# Reading a Minibinder Interface, Side Chain by Side Chain

A phenylalanine on a loop, with charged and polar residues around it, marks the site we examine today. Our target is a glyoxalase/bleomycin resistance protein/dioxygenase from Pseudomonadota, and our design is a 92-residue minibinder. Every structure and every verdict on binding here is computed, not measured.

Target sequence: MPEKAKPVPDGFHTVTPYLVVDDAKAVITFMQQAFQAEFVHRPTRRPDGKLMHATLRIGDARVMIGNASERAKAMPAMLYVYVPNVDEVYAAAIKAGGTEIMAPSDMFYGDRSGGVTDPGGNQWYIGTHIEDVSDAELQKRANEMFAKG

Starting binder: MTLEEYKEKMIERAKKSYKEVMGKDAPEKQLDKYRKYFEAMADGEEEELEFEYESEDEELMMNQGIAIMNRLVRNNKELRELLEKHRKRRRR

Structure prediction before any mutation:
């Protein structure tokens, strides 16, 4: 008997990002170089050769991507990517053609974070969790930051 | 292990990845590109490489093969040491 399909396929999580971009090759190349993204299945192409759909794995997560179409216009996404070493991954993202939003620094919320814009206009924030900050301490730090204002 | 033995292992990893994704064996042209990439990378000249591709899928799968090989070098101290020795001999 054929096995019943799993509602959430193996390797996916309940929420999956989906990037819609004008130049899928450029954005996928950026993801491959910055994050060692890997295809999990053969890309699906439209008759004109544009990318209809692809899925890539970054770490334990999957990201979908496709070229813009009449039914799905390109739109910028913002993603936060946790990595073991933000300094190394940020440097790779810059080398891959990412444009700096901010260089890595220690944030009040317990991450060391940096950010780049990819060739498709998507923002990729990259962080390494370096401190567990309680809710109370986080609020205290936020208040102090605004008091310096 | 020798540098040549590492080359064979790295190309096999890229070949396996290609087959898992594309559902078919990598064409000989693709395997030749993996080999050329390894040889250039071993000489420290991989940034000079330019390949021509028959399709966007082939180009993107080559990017993936390169990333696999680079990650294997990054994660293997013995291989990095062999590459450094290789590059020093070349510069003399």
């Amino acid at each position: 008997m054929p096995e019943k399909a799993k509602p959430v396929p193996d390797g996916f999580h309940t929420v999956t990002p989906y990037l819609v971009v004008d130049d899928a090759k450029a954005v996928i190349t950026f993801m491959q170089q910055a994050f060692q993204a890997e295809f999990v299945h053969r890309p699906t192409r439209r008759p004109d050769g544009k990318l209809m759909h692809a899925t890539l794995r970054i770490g334990d997560a999957r990201v979908m991507i496709g070229n813009a179409s009449e039914r799905a216009k390109a739109m910028p996404a913002m993603l936060y990517v946790y990595v073991p070493n933000v300094d190394e991954v940020y440097a790779a993202a810059i080398k891959a053609g990412g444009t700096e939003i901010m260089a890595p620094s220690d944030m009040f919320y317990g991450d060391r974070s940096g950010g780049v814009t990819d060739p498709g206009g998507n923002q990729w924030y990259i962080g390494t969790h370096i401190e567990d900050v309680s809710d109370a301490e986080l609020q205290k730090r936020a208040n102090e930051m605004f008091a310096k204002g | 292990m020798t540098l040549e033995e590492y080359k064979e292992k790295m190309i096999e990893r890229a070949k396996k990845s290609y087959k898992e994704v594309m559902g078919k064996d990598a064409p000989e042209k693709q395997l030749d590109k993996y080999r050329k990439y390894f040889e250039a990378m071993a000489d420290g000249e991989e940034e000079e490489l330019e390949f021509e591709y028959e399709s966007e899928d082939e180009e993107l799968m080559m990017n993936q093969g390169i990333a696999i090989m680079n990650r294997l070098v990054r994660n293997n101290k013995e291989l990095r040491e062999l590459l450094e020795k290789h590059r020093k001999r070349r510069r003399r």

The binder meets the target mainly through helix 3, with further contacts from helix 1 and the loops. Our phenylalanine is target Phe39. Target residues are always identified as such, and all others belong to the binder. Each candidate is made from, and compared with, the best design so far: the parent.

## 1. Leu60Tyr + Asn63Ser

On helix 3, Leu60 rests against target Ile28 and Phe39, while Asn63 hydrogen-bonds to target Thr29 and Gln32. Do these replacements weaken the interaction?

Result: Yes, the predicted interaction is far weaker, and the parent stays. No reliable bound arrangement emerges, and we cannot blame either replacement alone.

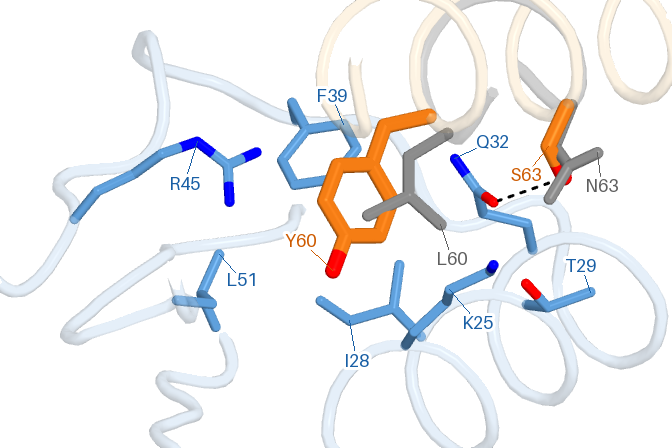
Leu60Tyr + Asn63Ser near target Ile28, Thr29, Gln32 and Phe39, with old side chains gray, new ones orange and target residues blue. Throughout, dashed lines are the polar contacts of just the one model drawn; the text goes by what most predictions agree on, which may be fewer bonds.

## 2. Glu47Asp + Asp57Glu

Loop residue Glu47 forms a salt bridge with target Lys95, and Asp57, on helix 3, forms one with target Arg45. Can you tell me whether this candidate loses or gains affinity?

Result: It gains predicted affinity and becomes the parent. Asp47 keeps its bridge, while the longer Glu57 reaches both target Arg42 and Arg45. Either replacement could be responsible.

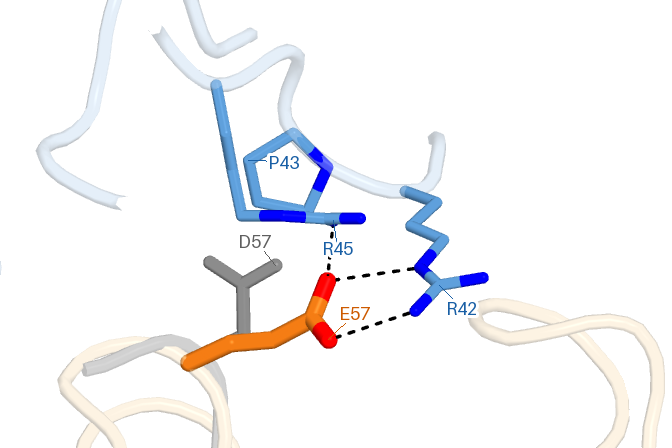
Asp57Glu beside target Arg42, Pro43 and Arg45.

## 3. Glu56Arg + Asn63Gln

Glu56, on helix 3, touches target Lys25 and hydrogen-bonds to the backbone of target Leu51. Asn63 bonds to target Thr29 and Gln32. Is this pair likely to make the binder stickier?

Result: No, it is predicted to be far less sticky, with no trustworthy placement on the target. Arginine may be repelled by target Lys25, or glutamine may overshoot its partners.

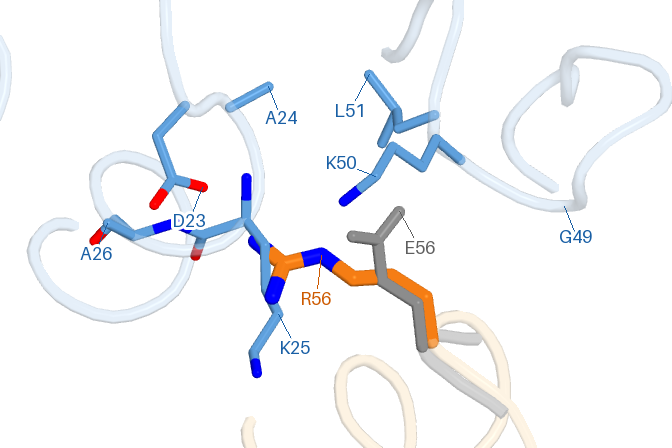
Glu56Arg, laid onto the parent's pose, near target Asp23, Lys25, Lys50 and Leu51.

## 4. Glu57Asp

Glu57 bridges to target Arg42 and Arg45. Would you say that shortening it again damages the interface?

Result: No, predicted binding holds, and the parent keeps Glu57. Asp57 reaches only target Arg45, so the second bridge seems dispensable. That points toward Asp47 as the source of the earlier gain.

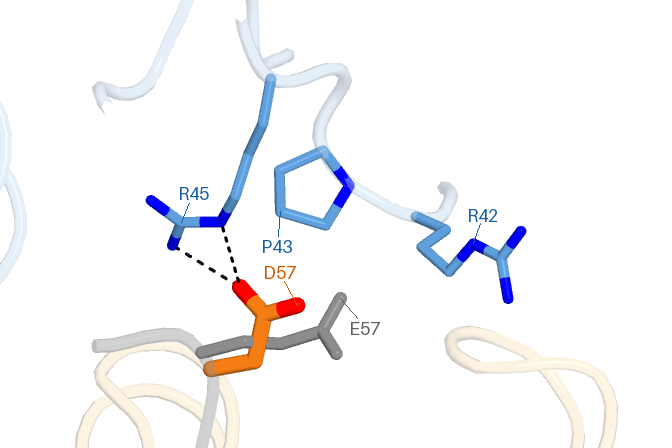
Glu57Asp beside target Arg42, Pro43 and Arg45.

## 5. Asn63Thr

The amide of Asn63 hydrogen-bonds to Thr29 and Gln32 on a target helix. How does threonine alter recognition?

Result: Modelled recognition worsens. Thr63 still touches target Gln32 but makes neither hydrogen bond, perhaps because its hydroxyl lacks the amide's reach.

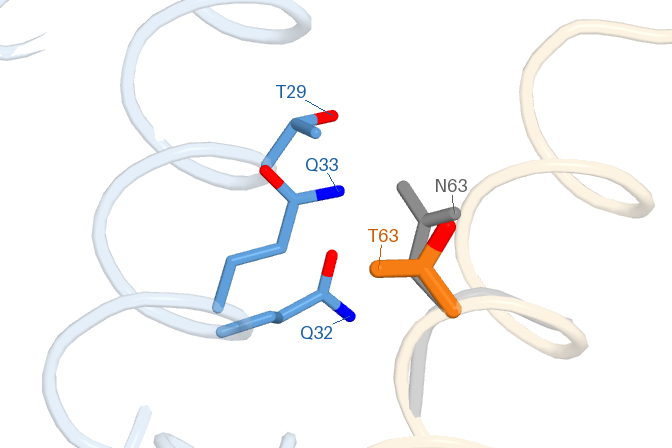
Asn63Thr facing target Thr29, Gln32 and Gln33.

## 6. Val21Ile + Met61Arg

Val21, on helix 1, touches target Phe39 and His41 and shares a backbone hydrogen bond with target Arg42. Met61, on helix 3, also touches target Phe39. True or false: these replacements strengthen binding.

Result: False; computed binding gets much weaker. Both new residues still meet the ring, but position 21 loses its backbone bond. Extra bulk there, or a charge beside the ring, could be the cause.

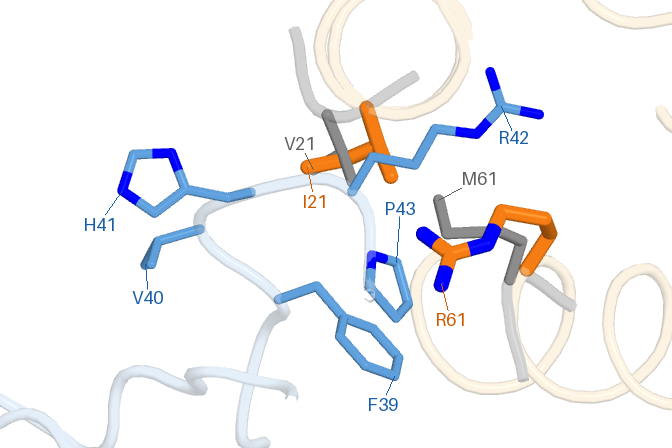
Val21Ile + Met61Arg around target Phe39, Val40, His41 and Arg42.

## 7. Gln64Arg

Gln64, on helix 3, lies against target Glu38 and Phe39 and hydrogen-bonds to the latter's backbone. Does arginine weaken the interaction?

Result: Yes, the predicted interaction weakens greatly. Arg64 gains a salt bridge with target Glu38, but the backbone bond disappears, as does the bridge from Asp47 to target Lys95. The new charge pair apparently cannot repay those losses.

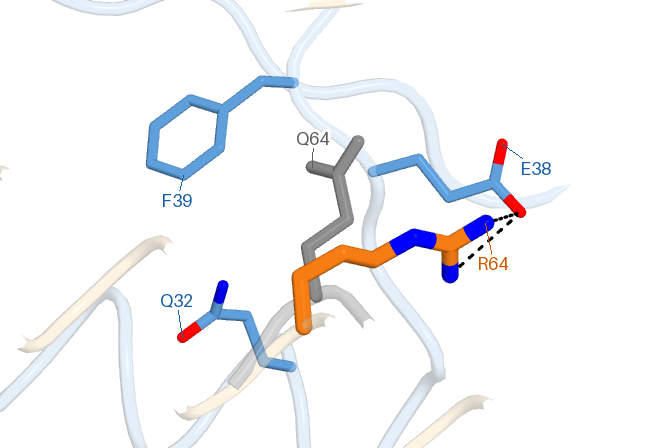
Gln64Arg near target Gln32, Glu38 and Phe39.

## 8. Glu57Trp

Glu57 pairs with target Arg42 and Arg45. Who can tell me whether a large aromatic residue here loses or gains affinity?

Result: Neither gain nor loss is predicted, so the parent stays. Trp57 lies against target Phe39, Pro43, Arg45 and Leu51, while helix 1 loses contacts with target Arg42. The new packing may offset what is given up.

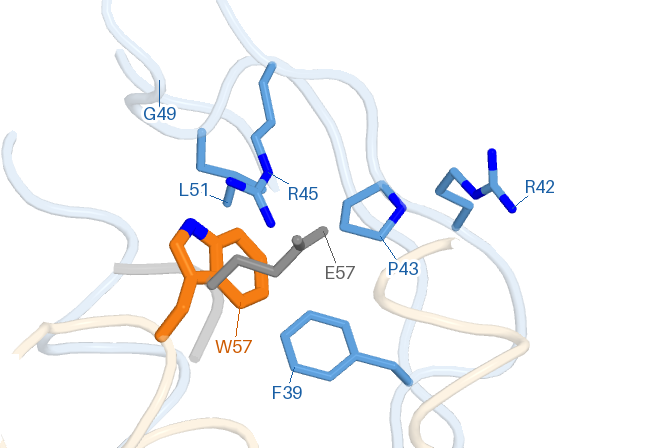
Glu57Trp among target Phe39, Arg42, Pro43, Arg45 and Leu51.

## 9. Gln64Asn

Recall that Gln64 touches target Glu38 and Phe39 and bonds to the Phe39 backbone. Is a shorter amide likely to make the binder stickier?

Result: Yes, it is predicted to be stickier and becomes the parent. Asn64 keeps both the bond and the contact with target Phe39 but leaves target Glu38. Nearby, Glu56 takes over the bridge to target Arg45 from Glu57. A shorter side chain may make the same hydrogen bond while giving up less freedom of motion.

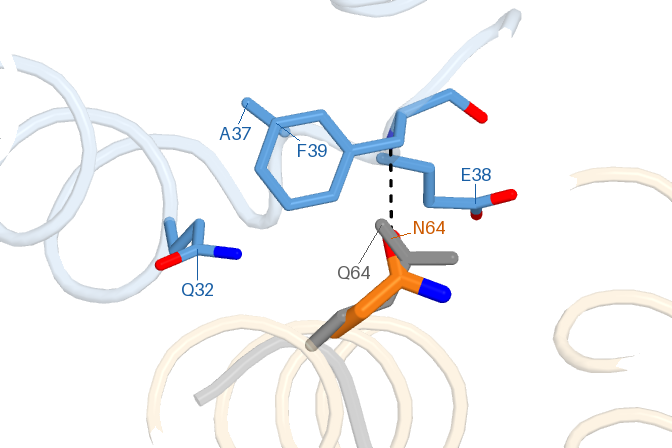
Gln64Asn near target Gln32, Ala37, Glu38 and Phe39.

## 10. Asp47Phe

From its loop, Asp47 pairs with target Lys95. Would you expect phenylalanine to damage the interface?

Result: Yes, predicted binding suffers badly. Phe47 finds no lasting contact with the target, which suggests that the lost salt bridge matters.

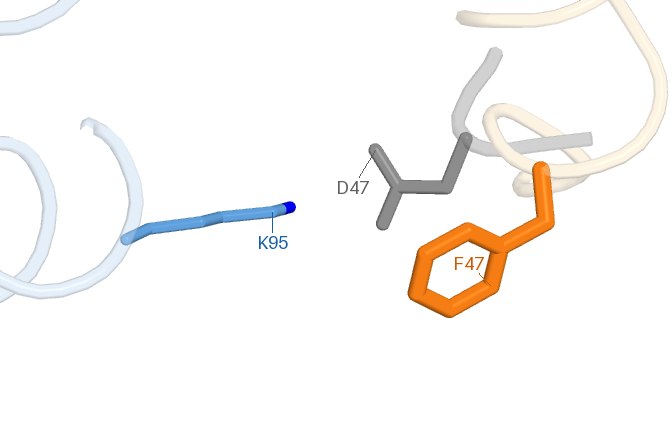
Asp47Phe beside target Lys95.

## 11. Leu72His

Leu72 sits on helix 3 without any persistent target contact. How does histidine alter recognition?

Result: Modelled recognition is essentially unchanged, and the parent stays. His72 does not engage the target either, which probably explains the indifference.

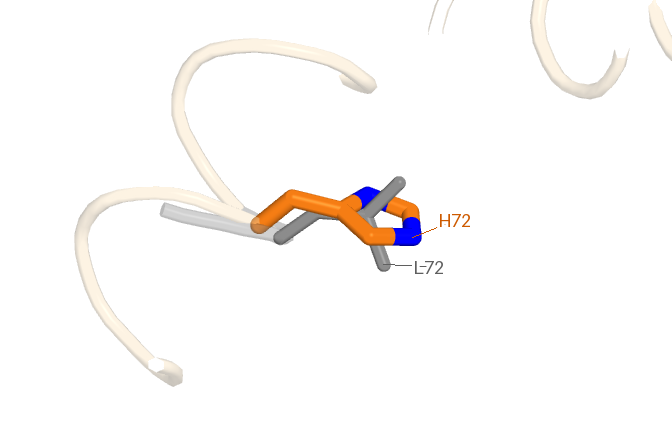
Leu72His, with no target residue near enough to draw.

## 12. Leu60Met

Leu60 now nestles against target Lys25 and Phe39, and its backbone hydrogen-bonds to target Gln32. True or false: methionine strengthens binding.

Result: False; computed binding gets weaker. Met60 retains only target Phe39, and Asn63 loses its hold on target Gln32. Branched leucine may seat the helix better than flexible methionine does.

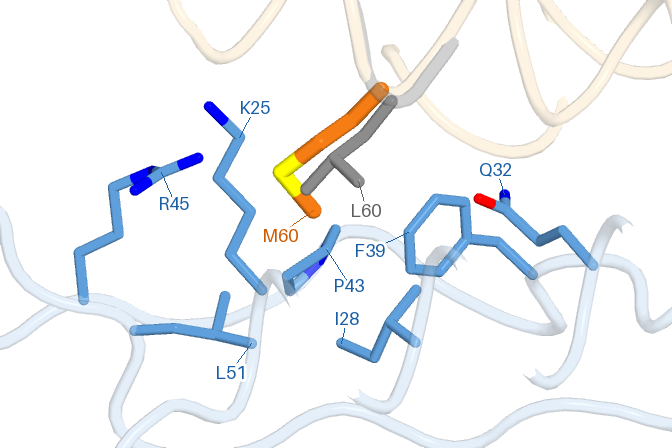
Leu60Met among target Lys25, Ile28, Gln32 and Phe39.

## 13. Ala26Val + Lys36Glu

Neither Ala26, in a loop, nor Lys36, on helix 2, keeps in contact with the target. Do these replacements weaken the interaction?

Result: No, the predicted interaction is essentially unaffected, presumably because both new residues also stay off the interface. Neither is carried forward.

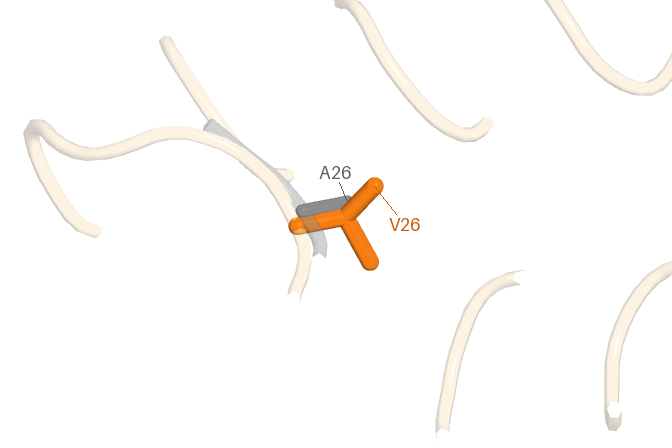
Ala26Val, with no target residue within drawing range.

## 14. Leu60Trp

Leu60, as we have seen, touches target Lys25 and Phe39. Please tell me: with tryptophan here, does the candidate lose or gain affinity?

Result: It loses predicted affinity. Trp60 meets target Phe39, Pro43, Arg45 and Leu51 but gives up target Lys25 and the bond to target Gln32. Met61 also leaves target Phe39. Tryptophan is plausibly too large for leucine's place.

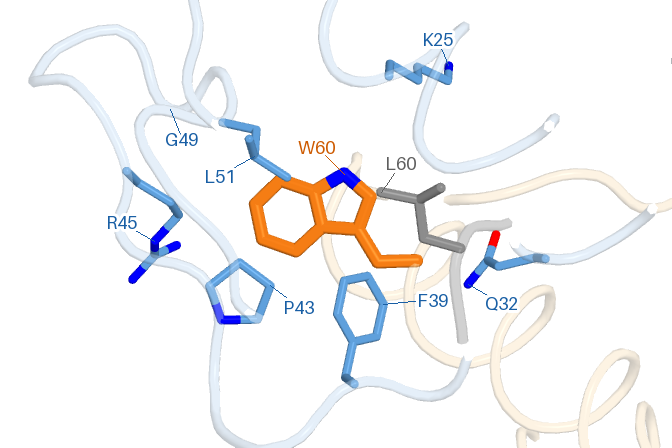
Leu60Trp among target Lys25, Phe39, Pro43, Arg45 and Leu51.

## 15. Asn64Leu

Asn64 touches target Phe39 and bonds to its backbone. Is leucine, similar in size but nonpolar, likely to make the binder stickier?

Result: No, it is expected to be far less sticky, and no convincing complex emerges. Leucine's side chain cannot form hydrogen bonds, so it probably leaves that backbone group without a partner.

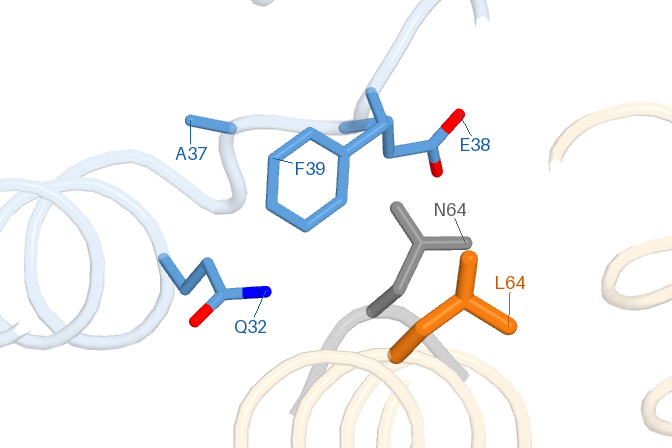
Asn64Leu near target Gln32, Ala37, Glu38 and Phe39.

## 16. Asn63Val

In this parent, Asn63 touches and hydrogen-bonds to target Gln32. Can you say whether valine damages the interface?

Result: Yes, predicted binding suffers severely. Val63 touches target Thr29 and Gln32 without bonding, and the Leu60 backbone loses its bond to target Gln32. As with threonine, contact alone seems a poor substitute for the amide.

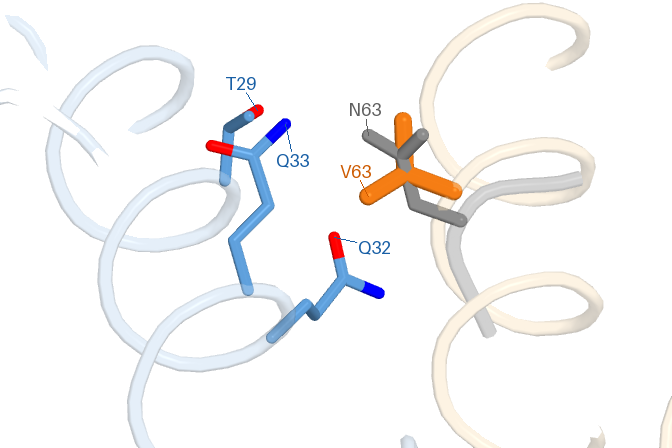
Asn63Val facing target Thr29, Gln32 and Gln33.

## 17. Ala67Leu + Arg71His

On helix 3, Ala67 and Arg71 both touch target Gln36, and Arg71 bridges to target Glu38. How does this pair alter recognition?

Result: Modelled recognition worsens sharply. Leu67 meets target Gln32 and Gln36, His71 has no lasting partner, and Asp47 loses target Lys95. Crowding, lost salt bridges or both may be responsible.

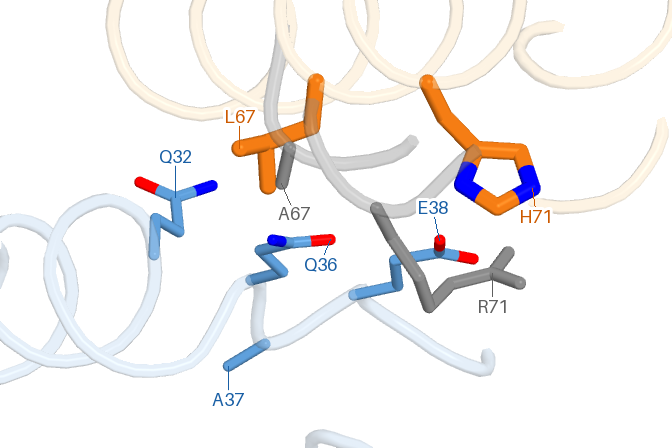
Ala67Leu + Arg71His near target Gln32, Gln36 and Glu38.

## What does this target want from a binder?

The best design is candidate 9, which carries Glu47Asp + Asp57Glu + Gln64Asn. It is predicted to bind far better than the start, through a confidently modelled interface.

Final binder: MTLEEYKEKMIERAKKSYKEVMGKDAPEKQLDKYRKYFEAMADGEEDELEFEYESEEEELMMNNGIAIMNRLVRNNKELRELLEKHRKRRRR

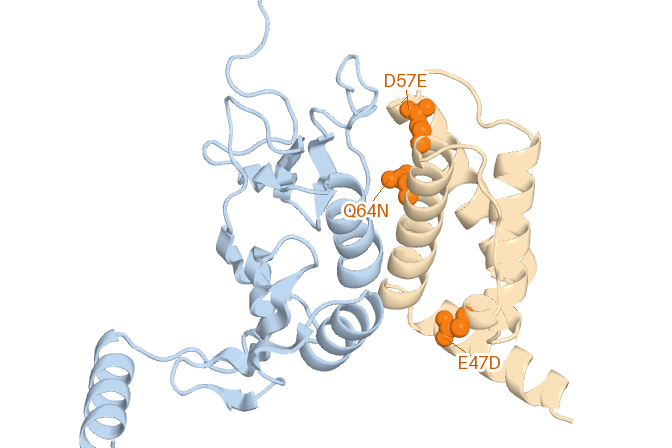
The whole final complex, with the target pale blue, the binder pale orange and the side chains that differ from the start as orange spheres.

The predictions favor moderately sized nonpolar side chains around target Phe39: Val21, Leu60 and Met61. At position 60, leucine outperforms both methionine and tryptophan. Beside this cluster, they favor short amides, with Asn63 bonding to target Gln32 and Asn64 to the backbone of target Phe39.

Farther out, they favor an acid at position 47, probably aspartate, facing target Lys95. The best design also pairs Glu56, Glu59 and Arg71 with target Arg45, Lys25 and Glu38, respectively, though none of these three is replaced alone. Position 57 is permissive, accepting either acid or tryptophan.

The predictions argue against threonine or valine at 63, arginine or leucine at 64, and phenylalanine at 47. Each of those replacements surrenders a specific hydrogen bond or salt bridge, and nothing it adds appears to make up the difference.